User: The target is the Ribosomal_L12_N domain-containing protein from Hymenolepis diminuta.

Target sequence: MHIIGDRRFHRTSSYTSFSDSSNMPSEAEIETALKAKAVNGKITVKDVLAALPGLGVATDKVETHLNEKKDANNHVDLGETITFIASL

Starting minibinder: DLLKIISAIDDIKDNIKIIKIIKKAMKQLIKKIKQIIKKLAQNPGHSDSEKLKKEIIKKTKLLTSFTKTIKKNKRDIIEDIITIIKLLLA

This is the structural model for those sequences.
């Protein structure tokens, strides 16, 4: 009598656990990551770009936005940047 | 001119750091994509198949974005090297 096939059937239940790590980050998660590198409500373009991969955020579109918004010292407004990233 | 050379060197360091961070994230992303593909192959037609396919597409778009950023940062490093050479030869 060969019953081994029933154990294979129980392995399929693990598929439902894949959905959690791919979600877009919350505004709070973005704020936490960027606020640690900000000074006086400003953050460098490079510090934002360095934080994006860990948040699972596309870097090319954010880089285009940052280059449009940066000041002469390559800083962007922290609040505006958090709002923009959260809107993606 | 010395200040400009120092600035270019600092920009090279920043770009190298960003490339390293992105490459590490890409390795994790490829590993996750492989795991999803393996599960789709092991149980074709499962009710979660459409969700898993959407996850692959989303993660693949991230890989493309990360690759574009690496290519730009590599070009920026080359430009910084050229800047340093021009200042040293002037």
């Amino acid at each position: 009598m060969h019953i081994i096939g029933d154990r294979r059937f129980h392995r399929t239940s693990s598929y439902t656990s894949f959905s959690d790590s791919s979600n877009m980050p919350s505004e709070a998660e973005i704020e936490t990551a960027l606020k640690a590198k900000a000074v006086n409500g400003k953050i460098t373009v490079k510090d934002v770009l360095a934080a994006l991969p860990g948040l699972g955020v596309a870097t090319d579109k954010v880089e285009t936005h940052l280059n449009e918004k940066k000041d002469a010292n390559n800083h962007v407004d922290l609040g505006e940047t958090i709002t923009f990233i959260a809107s993606l | 001119d010395l200040l400009k050379i120092i600035s270019a060197i600092d920009d090279i360091k920043d770009n190298i750091k960003i490339i390293k961070i992105i490459k590490k994230a890409m390795k994790q992303l490829i590993k996750k994509i492989k795991q999803i593909i393996k599960k789709l192959a092991q149980n074709p037609g499962h009710s979660d198949s459409e969700k898993l396919k959407k996850e692959i597409i989303k993660k693949t778009k991230l890989l493309t974005s990360f690759t574009k950023t690496i290519k730009k940062n590599k070009r920026d490093i080359i430009e910084d090297i050229i800047t340093i050479i021009k200042l040293l030869l002037a």

Advisor: Every structure and outcome here is computed, with no binding measurements behind it.

User: Would the E55F/F66A variant be predicted to bind more weakly or more strongly than the starting design?

Advisor: Much more weakly, most likely. In the binder's second helix, Phe66 rests against the target's Pro53 and Thr59, while Glu55 only grazes target Ser22. The variant has no reliable modelled placement. Shrinking the ring to a methyl group plausibly leaves a gap, though the two mutations cannot be separated.

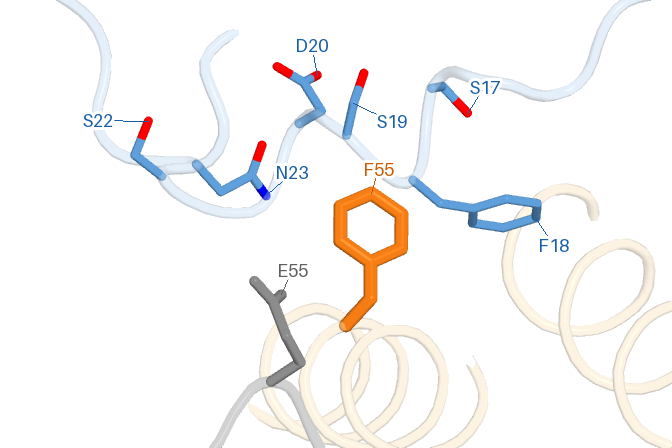
E55F near target Phe18, Asp20 and Ser22, with the old side chain gray, the new one orange and target residues blue. In every panel, a dashed line is a polar contact in that particular model; the description keeps to bonds found in a majority of the models.

User: Is K58A/F66R something I'd regret ordering, binding-wise?

Advisor: Probably; predicted binding gets far worse, with no dependable bound arrangement. Binder Lys58 only skims the target's Asn23 and Met24, so suspicion falls again on replacing Phe66. A flexible, charged arginine seems a poor substitute for a flat ring against proline.

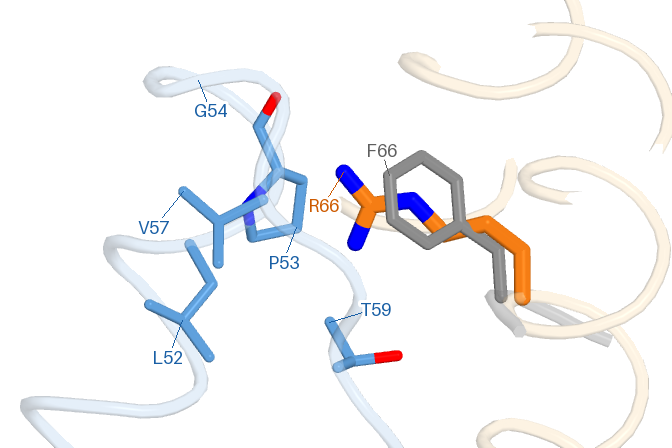
F66R laid onto the earlier design's pose, near target Pro53 and Thr59.

User: True or false: I18M/K39S would favor binding.

Advisor: False; it is predicted to disfavor binding. In the binder's first helix, Ile18 lies against target Lys46 and Leu49, whereas Met18 meets Leu49, Ala50 and Pro53. Ser39 gives up the contact Lys39 has with target Phe18. The binder shifts, and although its Ile22 settles against Pro53, its Ser65 loses backbone-mediated hydrogen bonds to target Thr59 and Asp60, which may outweigh the gains.

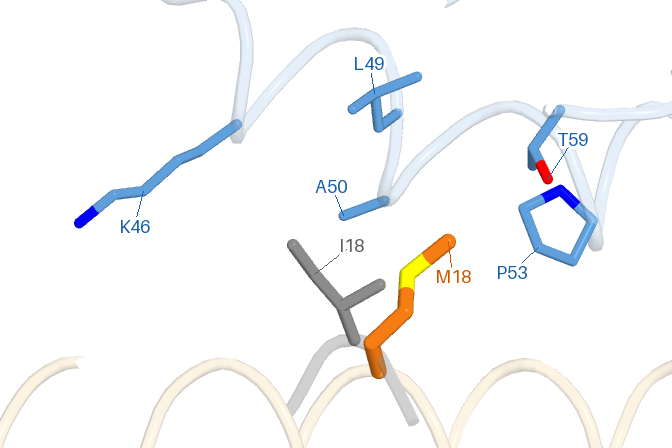
I18M near target Lys46, Leu49, Ala50 and Pro53.

User: How is binding affected by E55Q/T64K?

Advisor: It isn't, really, according to the prediction. Binder Gln55 drops the faint contact Glu55 has with target Ser22, and position 64 has no lasting contact as threonine or lysine. Both seem peripheral here, and the starting design remains the current lead.

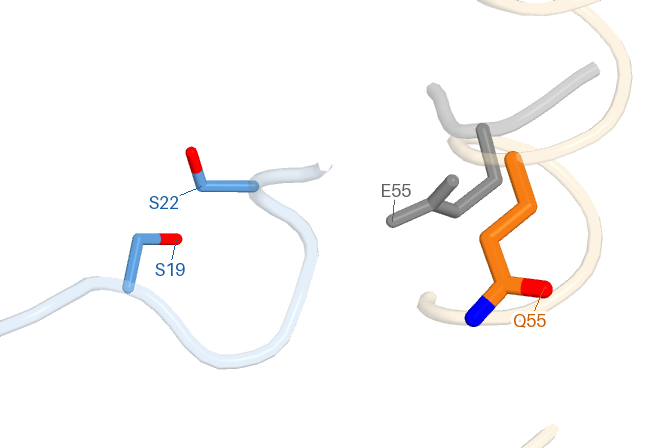
E55Q near target Ser19 and Ser22.

User: Rank N43S/K72L against the current lead: which binds more strongly?

Advisor: The current lead, as modelled. Binder Lys72 forms a salt bridge with target Glu63, which the uncharged Leu72 hardly reaches. In the binder's loop, Ser43 loses the contact Asn43 makes with target Tyr15. A new salt bridge from binder Asp76 to target Lys46 apparently does not compensate.

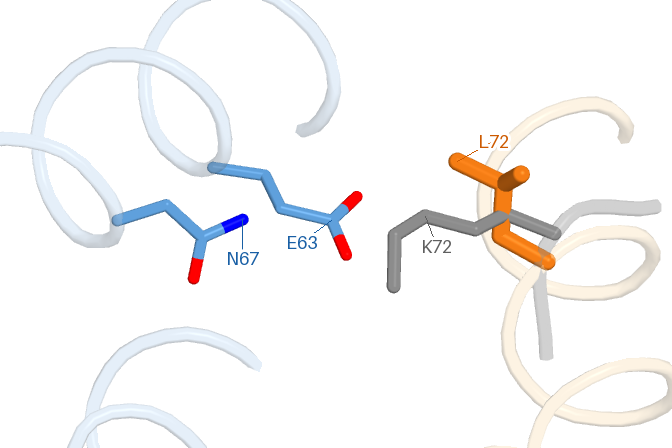
K72L near target Glu63 and Asn67.

User: Is N43F/T69Y likely to strengthen binding?

Advisor: No, it is predicted to weaken it greatly. Binder Thr69 hydrogen-bonds to target Thr59; Tyr69 leans on Thr59 and Leu49 without that bond. Phe43 loses target Tyr15, and binder Ser65 sheds bonds to Thr59 and Asp60, although binder Asp11 gains a salt bridge to target Lys46. The large ring at 69 may disturb a closely fitted polar patch.

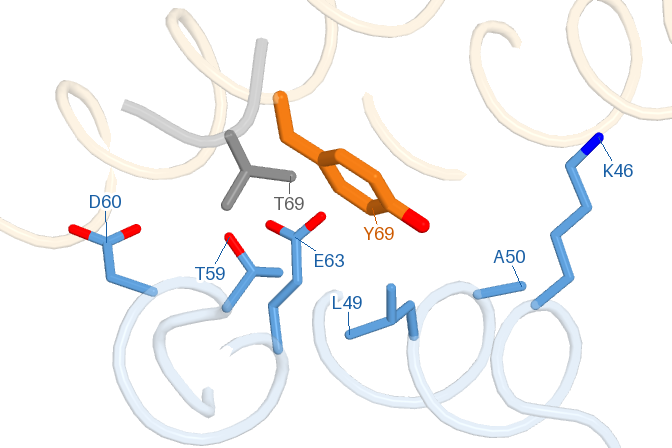
T69Y near target Leu49, Thr59 and Glu63.

User: Would L52I/T69K bind more weakly or more strongly than the current lead?

Advisor: Far more weakly, the prediction suggests, and no convincing complex emerges. In the current lead, binder Leu52 sits against target Phe18 and Thr69 bonds to target Thr59. Isoleucine keeps the hydrophobic character, so trading a short hydroxyl-bearing side chain for a long lysine is the likelier cause.

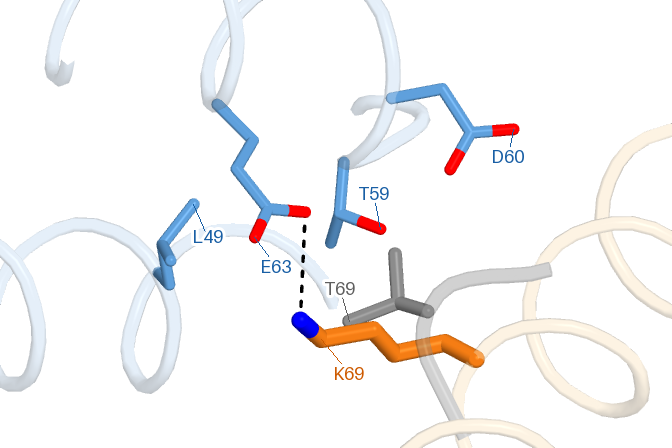
T69K near target Thr59, Asp60 and Glu63.

User: Would I regret ordering I22T/T64K?

Advisor: Probably; expected binding is much worse. Binder Thr22 sits closer against target Pro53 than Ile22 does, and Lys64 has no steady partner. However, binder Ser65 loses bonds to target Thr59 and Asp60, Phe66 leaves Thr59, and Lys17 comes near the like-charged target Lys37. Since T64K seems harmless alongside E55Q, a polar residue at 22 is the stronger suspect.

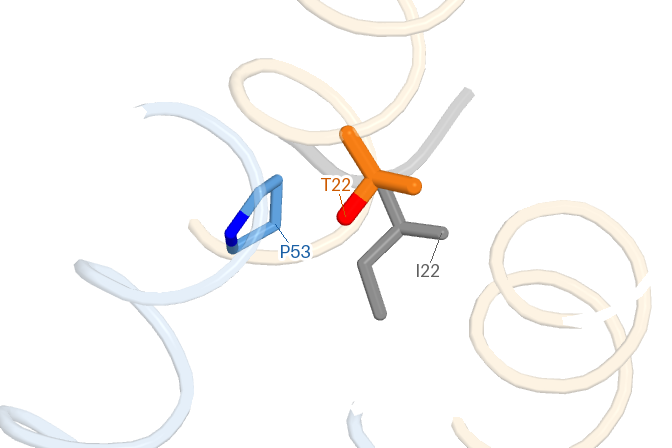
I22T beside target Pro53.

User: True or false: K39I/K72I would favor binding.

Advisor: False; the model has it disfavoring binding. Binder Ile39 loses the contact with target Phe18. Ile72 still lies against target Glu63 but cannot form a salt bridge, and binder Lys68 stops resting on target Asp60. As with leucine, a hydrocarbon side chain may be a poor neighbor for that carboxylate.

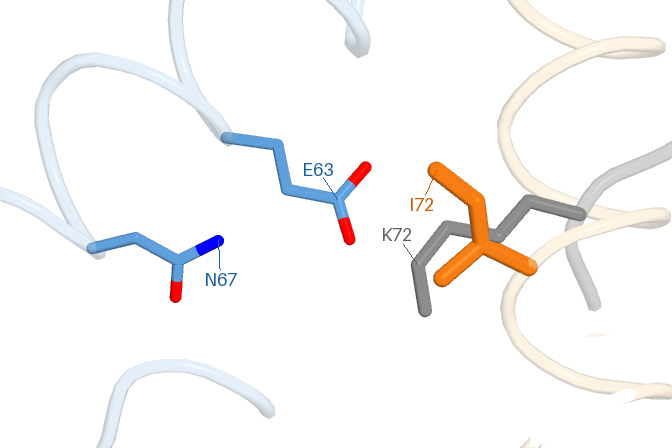
K72I near target Glu63 and Asn67.

User: How is binding affected by I22L/E50K?

Advisor: Positively, in the prediction, so this becomes the current lead. Binder Leu22 brushes target Pro53 and Thr59, where Ile22 brushes only Pro53. Position 50 makes no steady contact with either charge. Leucine may fit better, but such small contact changes do not really explain the gain.

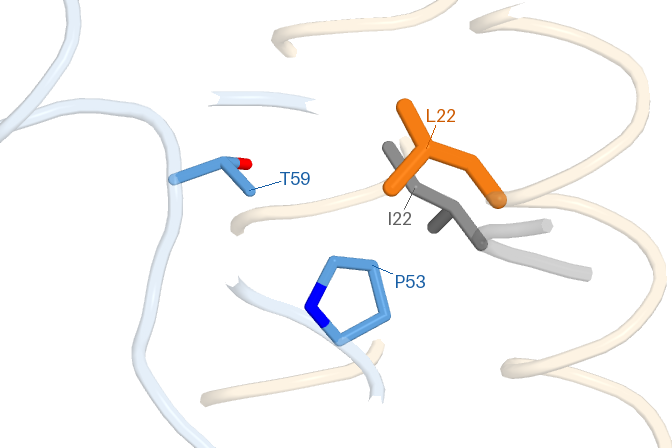
I22L near target Pro53 and Thr59.

User: Rank I18L/E55Q against the current lead.

Advisor: The variant is predicted to be stronger, and both mutations carry forward. Binder position 18 moves from target Lys46 to the hydrophobic Leu49 and Ala50. Gln55 rests against target Asp20, which a glutamate would tend to repel, while Glu55 only grazes target Asn23. The binder shifts, its Thr69 gaining a hydrogen bond to target Glu63 and its Ile21 easing off Ala50. E55Q brings no gain in its earlier pairing, which points toward Leu18 or the combination.

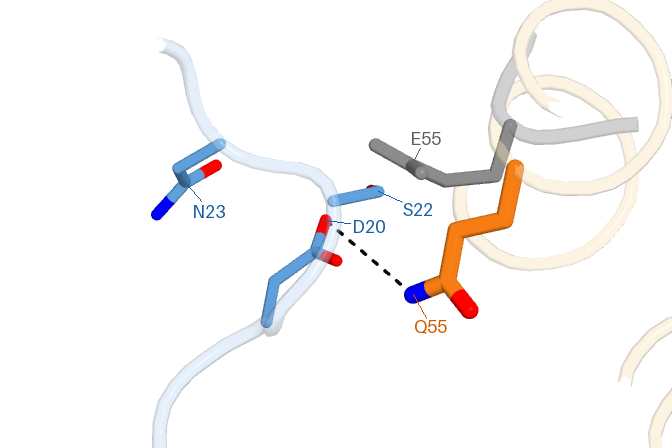
E55Q near target Asp20, Ser22 and Asn23.

User: Is K17D/F66Y likely to strengthen binding?

Advisor: No, it is predicted to be about neutral, so the current lead stays. Binder Tyr66 keeps the ring against target Pro53 and Thr59, adds Ala58, and hydrogen-bonds to the backbone of Val57. Position 17 has no steady contact either way. Binder Lys68 loses its salt bridge to target Asp60, perhaps offsetting the new bond.

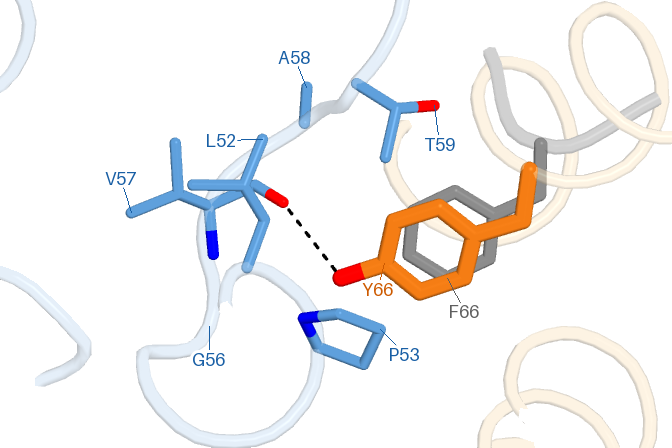
F66Y near target Pro53, Val57, Ala58 and Thr59.

User: Would L62I/T69I bind more weakly or more strongly?

Advisor: Much more weakly, most likely; the model finds no trustworthy placement. In the current lead, binder Leu62 covers the target loop at Gly56, Val57 and Ala58, and Thr69 bonds to target Thr59 and Glu63. Isoleucine is branched like threonine but lacks its hydroxyl, so those side-chain bonds become impossible. The altered shape at 62 could also contribute.

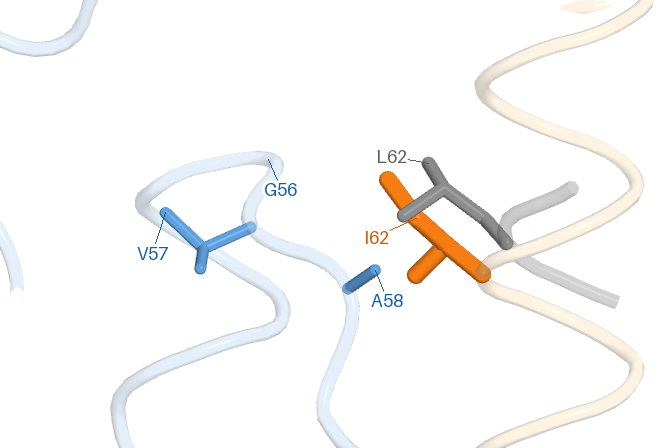
L62I near target Gly56, Val57 and Ala58.

User: Is Q55I/F66K an order I'd regret?

Advisor: Probably; predicted binding falls sharply, and the binder's position becomes uncertain. The mutations replace binder Gln55, beside target Asp20, and Phe66, against target Pro53 and Thr59. The result echoes the alanine and arginine variants, supporting the inference that position 66 needs an aromatic ring.

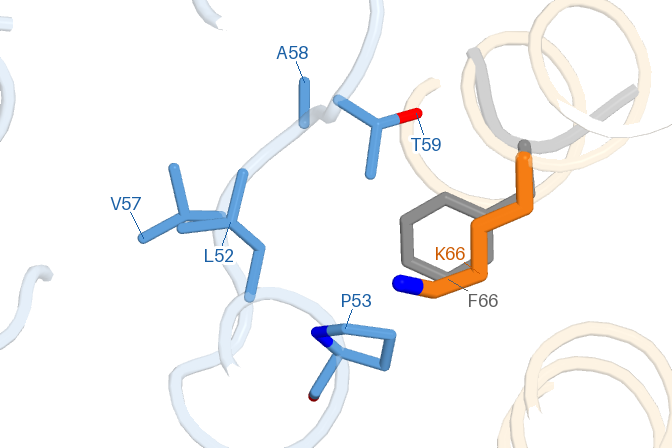
F66K laid onto the earlier design's pose, near target Pro53 and Thr59.

User: True or false: A25R/T69I would favor binding.

Advisor: False; it is expected to disfavor binding strongly, with no credible docked structure. Binder Ala25 sits against target Pro53, where arginine may not fit. Ile69 again removes the hydroxyl facing target Thr59 and Glu63. Both T69I variants fare badly, which implicates that mutation without clearing A25R.

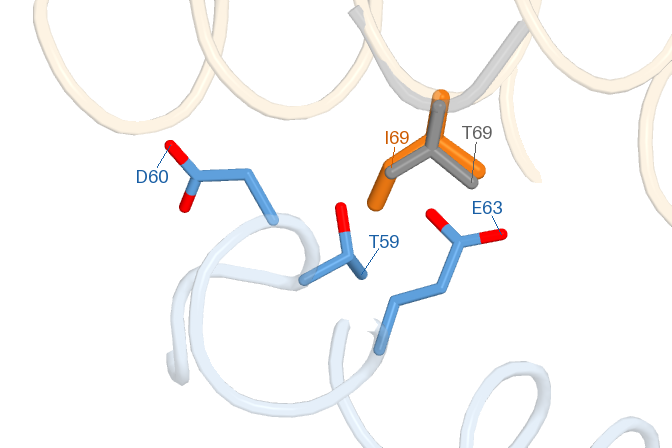
T69I laid onto the earlier design's pose, near target Thr59 and Glu63.

User: How is binding affected by K72N/N73S?

Advisor: Positively, as computed, making this the current lead. Binder Asn72 replaces the salt bridge to target Glu63 with a hydrogen bond, suggesting that a polar partner suffices there. Ser73 gives up the bond Asn73 makes to target Lys46, but binder Asp14 and Asn15 now nestle against that lysine, and Thr69 against Glu63. The gain comes even though binder Ser65 and Lys68 lose their polar links to target Asp60.

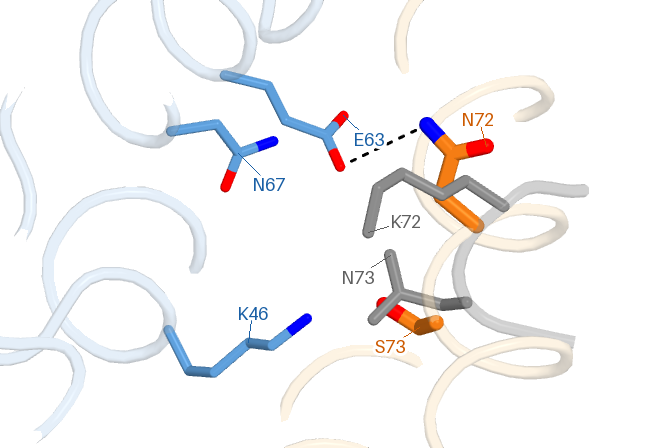
K72N/N73S near target Lys46, Glu63 and Asn67.

User: Rank L62W/S73W against the current lead.

Advisor: The current lead is predicted to bind far more strongly. Binder Trp62 keeps target Ala58 and trades Val57 for Phe18 and Gly56, while Trp73 presses on target Lys46 and Leu49. The binder shifts: its Leu18 moves from Leu49 to Lys46, Asp14 leaves Lys46 as Asp11 forms a salt bridge there, and Thr69 loosens against target Glu63. The bulky rings probably displace a better fit.

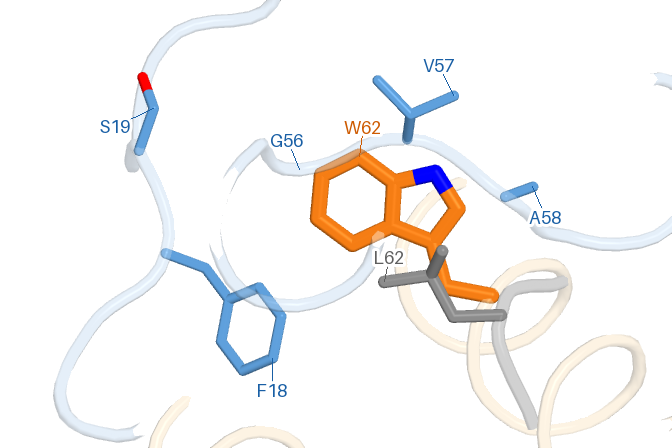
L62W near target Phe18, Gly56, Val57 and Ala58.

User: Is I21Y/F66W likely to strengthen binding?

Advisor: No, the prediction is weaker binding. Binder Tyr21 lies against target Ala50 and Pro53, which Ile21 only skims. Trp66 keeps Pro53 and Thr59 and adds a hydrogen bond to the backbone of target Val57. These added contacts do not explain the decline, though two larger rings around one proline may crowd it.

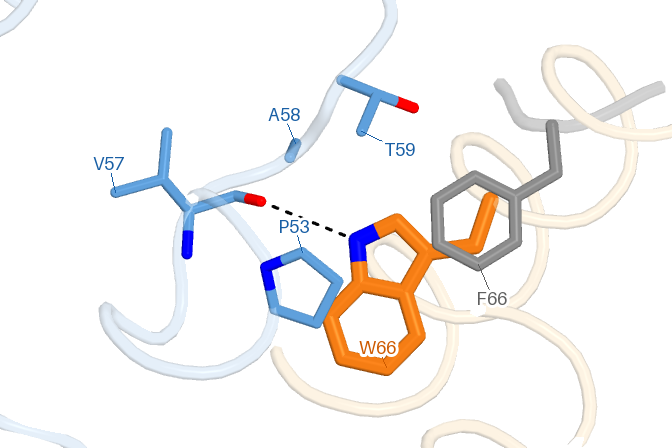
F66W near target Pro53, Val57 and Thr59.

User: Which design comes out best overall?

Advisor: The one carrying I18L/I22L/E50K/E55Q/K72N/N73S. It is predicted to bind far better than the start, with a confidently modelled interface.

Its sequence is: DLLKIISAIDDIKDNIKLIKILKKAMKQLIKKIKQIIKKLAQNPGHSDSKKLKKQIIKKTKLLTSFTKTIKNSKRDIIEDIITIIKLLLA

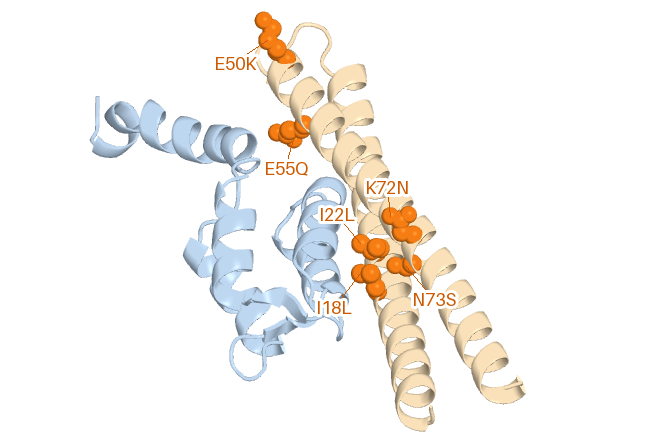
The final complex, with the target pale blue, the binder pale orange and side chains that differ from the start as orange spheres.

User: What does this target want from a binder?

Advisor: The predictions favor a hydrophobic patch beside a compact polar network, though every step pairs two mutations, so individual roles are inferred.

On the hydrophobic side, binder Leu18 covers target Leu49 and Ala50, while Leu22, Ala25 and Phe66 gather around target Pro53. Position 66 appears to need a ring, with tyrosine tolerated. Binder Leu62 suits the target loop at Val57 and Ala58.

On the polar side, small hydroxyl-bearing residues are favored: binder Ser65 and Thr69 hydrogen-bond to target Thr59, and Thr69 and Asn72 to target Glu63. Target Lys46 takes polar or acidic partners, namely binder Asp14, Asn15 and Asp76.

The predictions argue against alanine or a positive charge at binder position 66, replacing Thr69, threonine at 22, and hydrophobic residues at 72. They also discourage enlarging the side chains at 21 and 66, or 62 and 73, together, since extra contact from bulky rings comes with weaker predicted binding.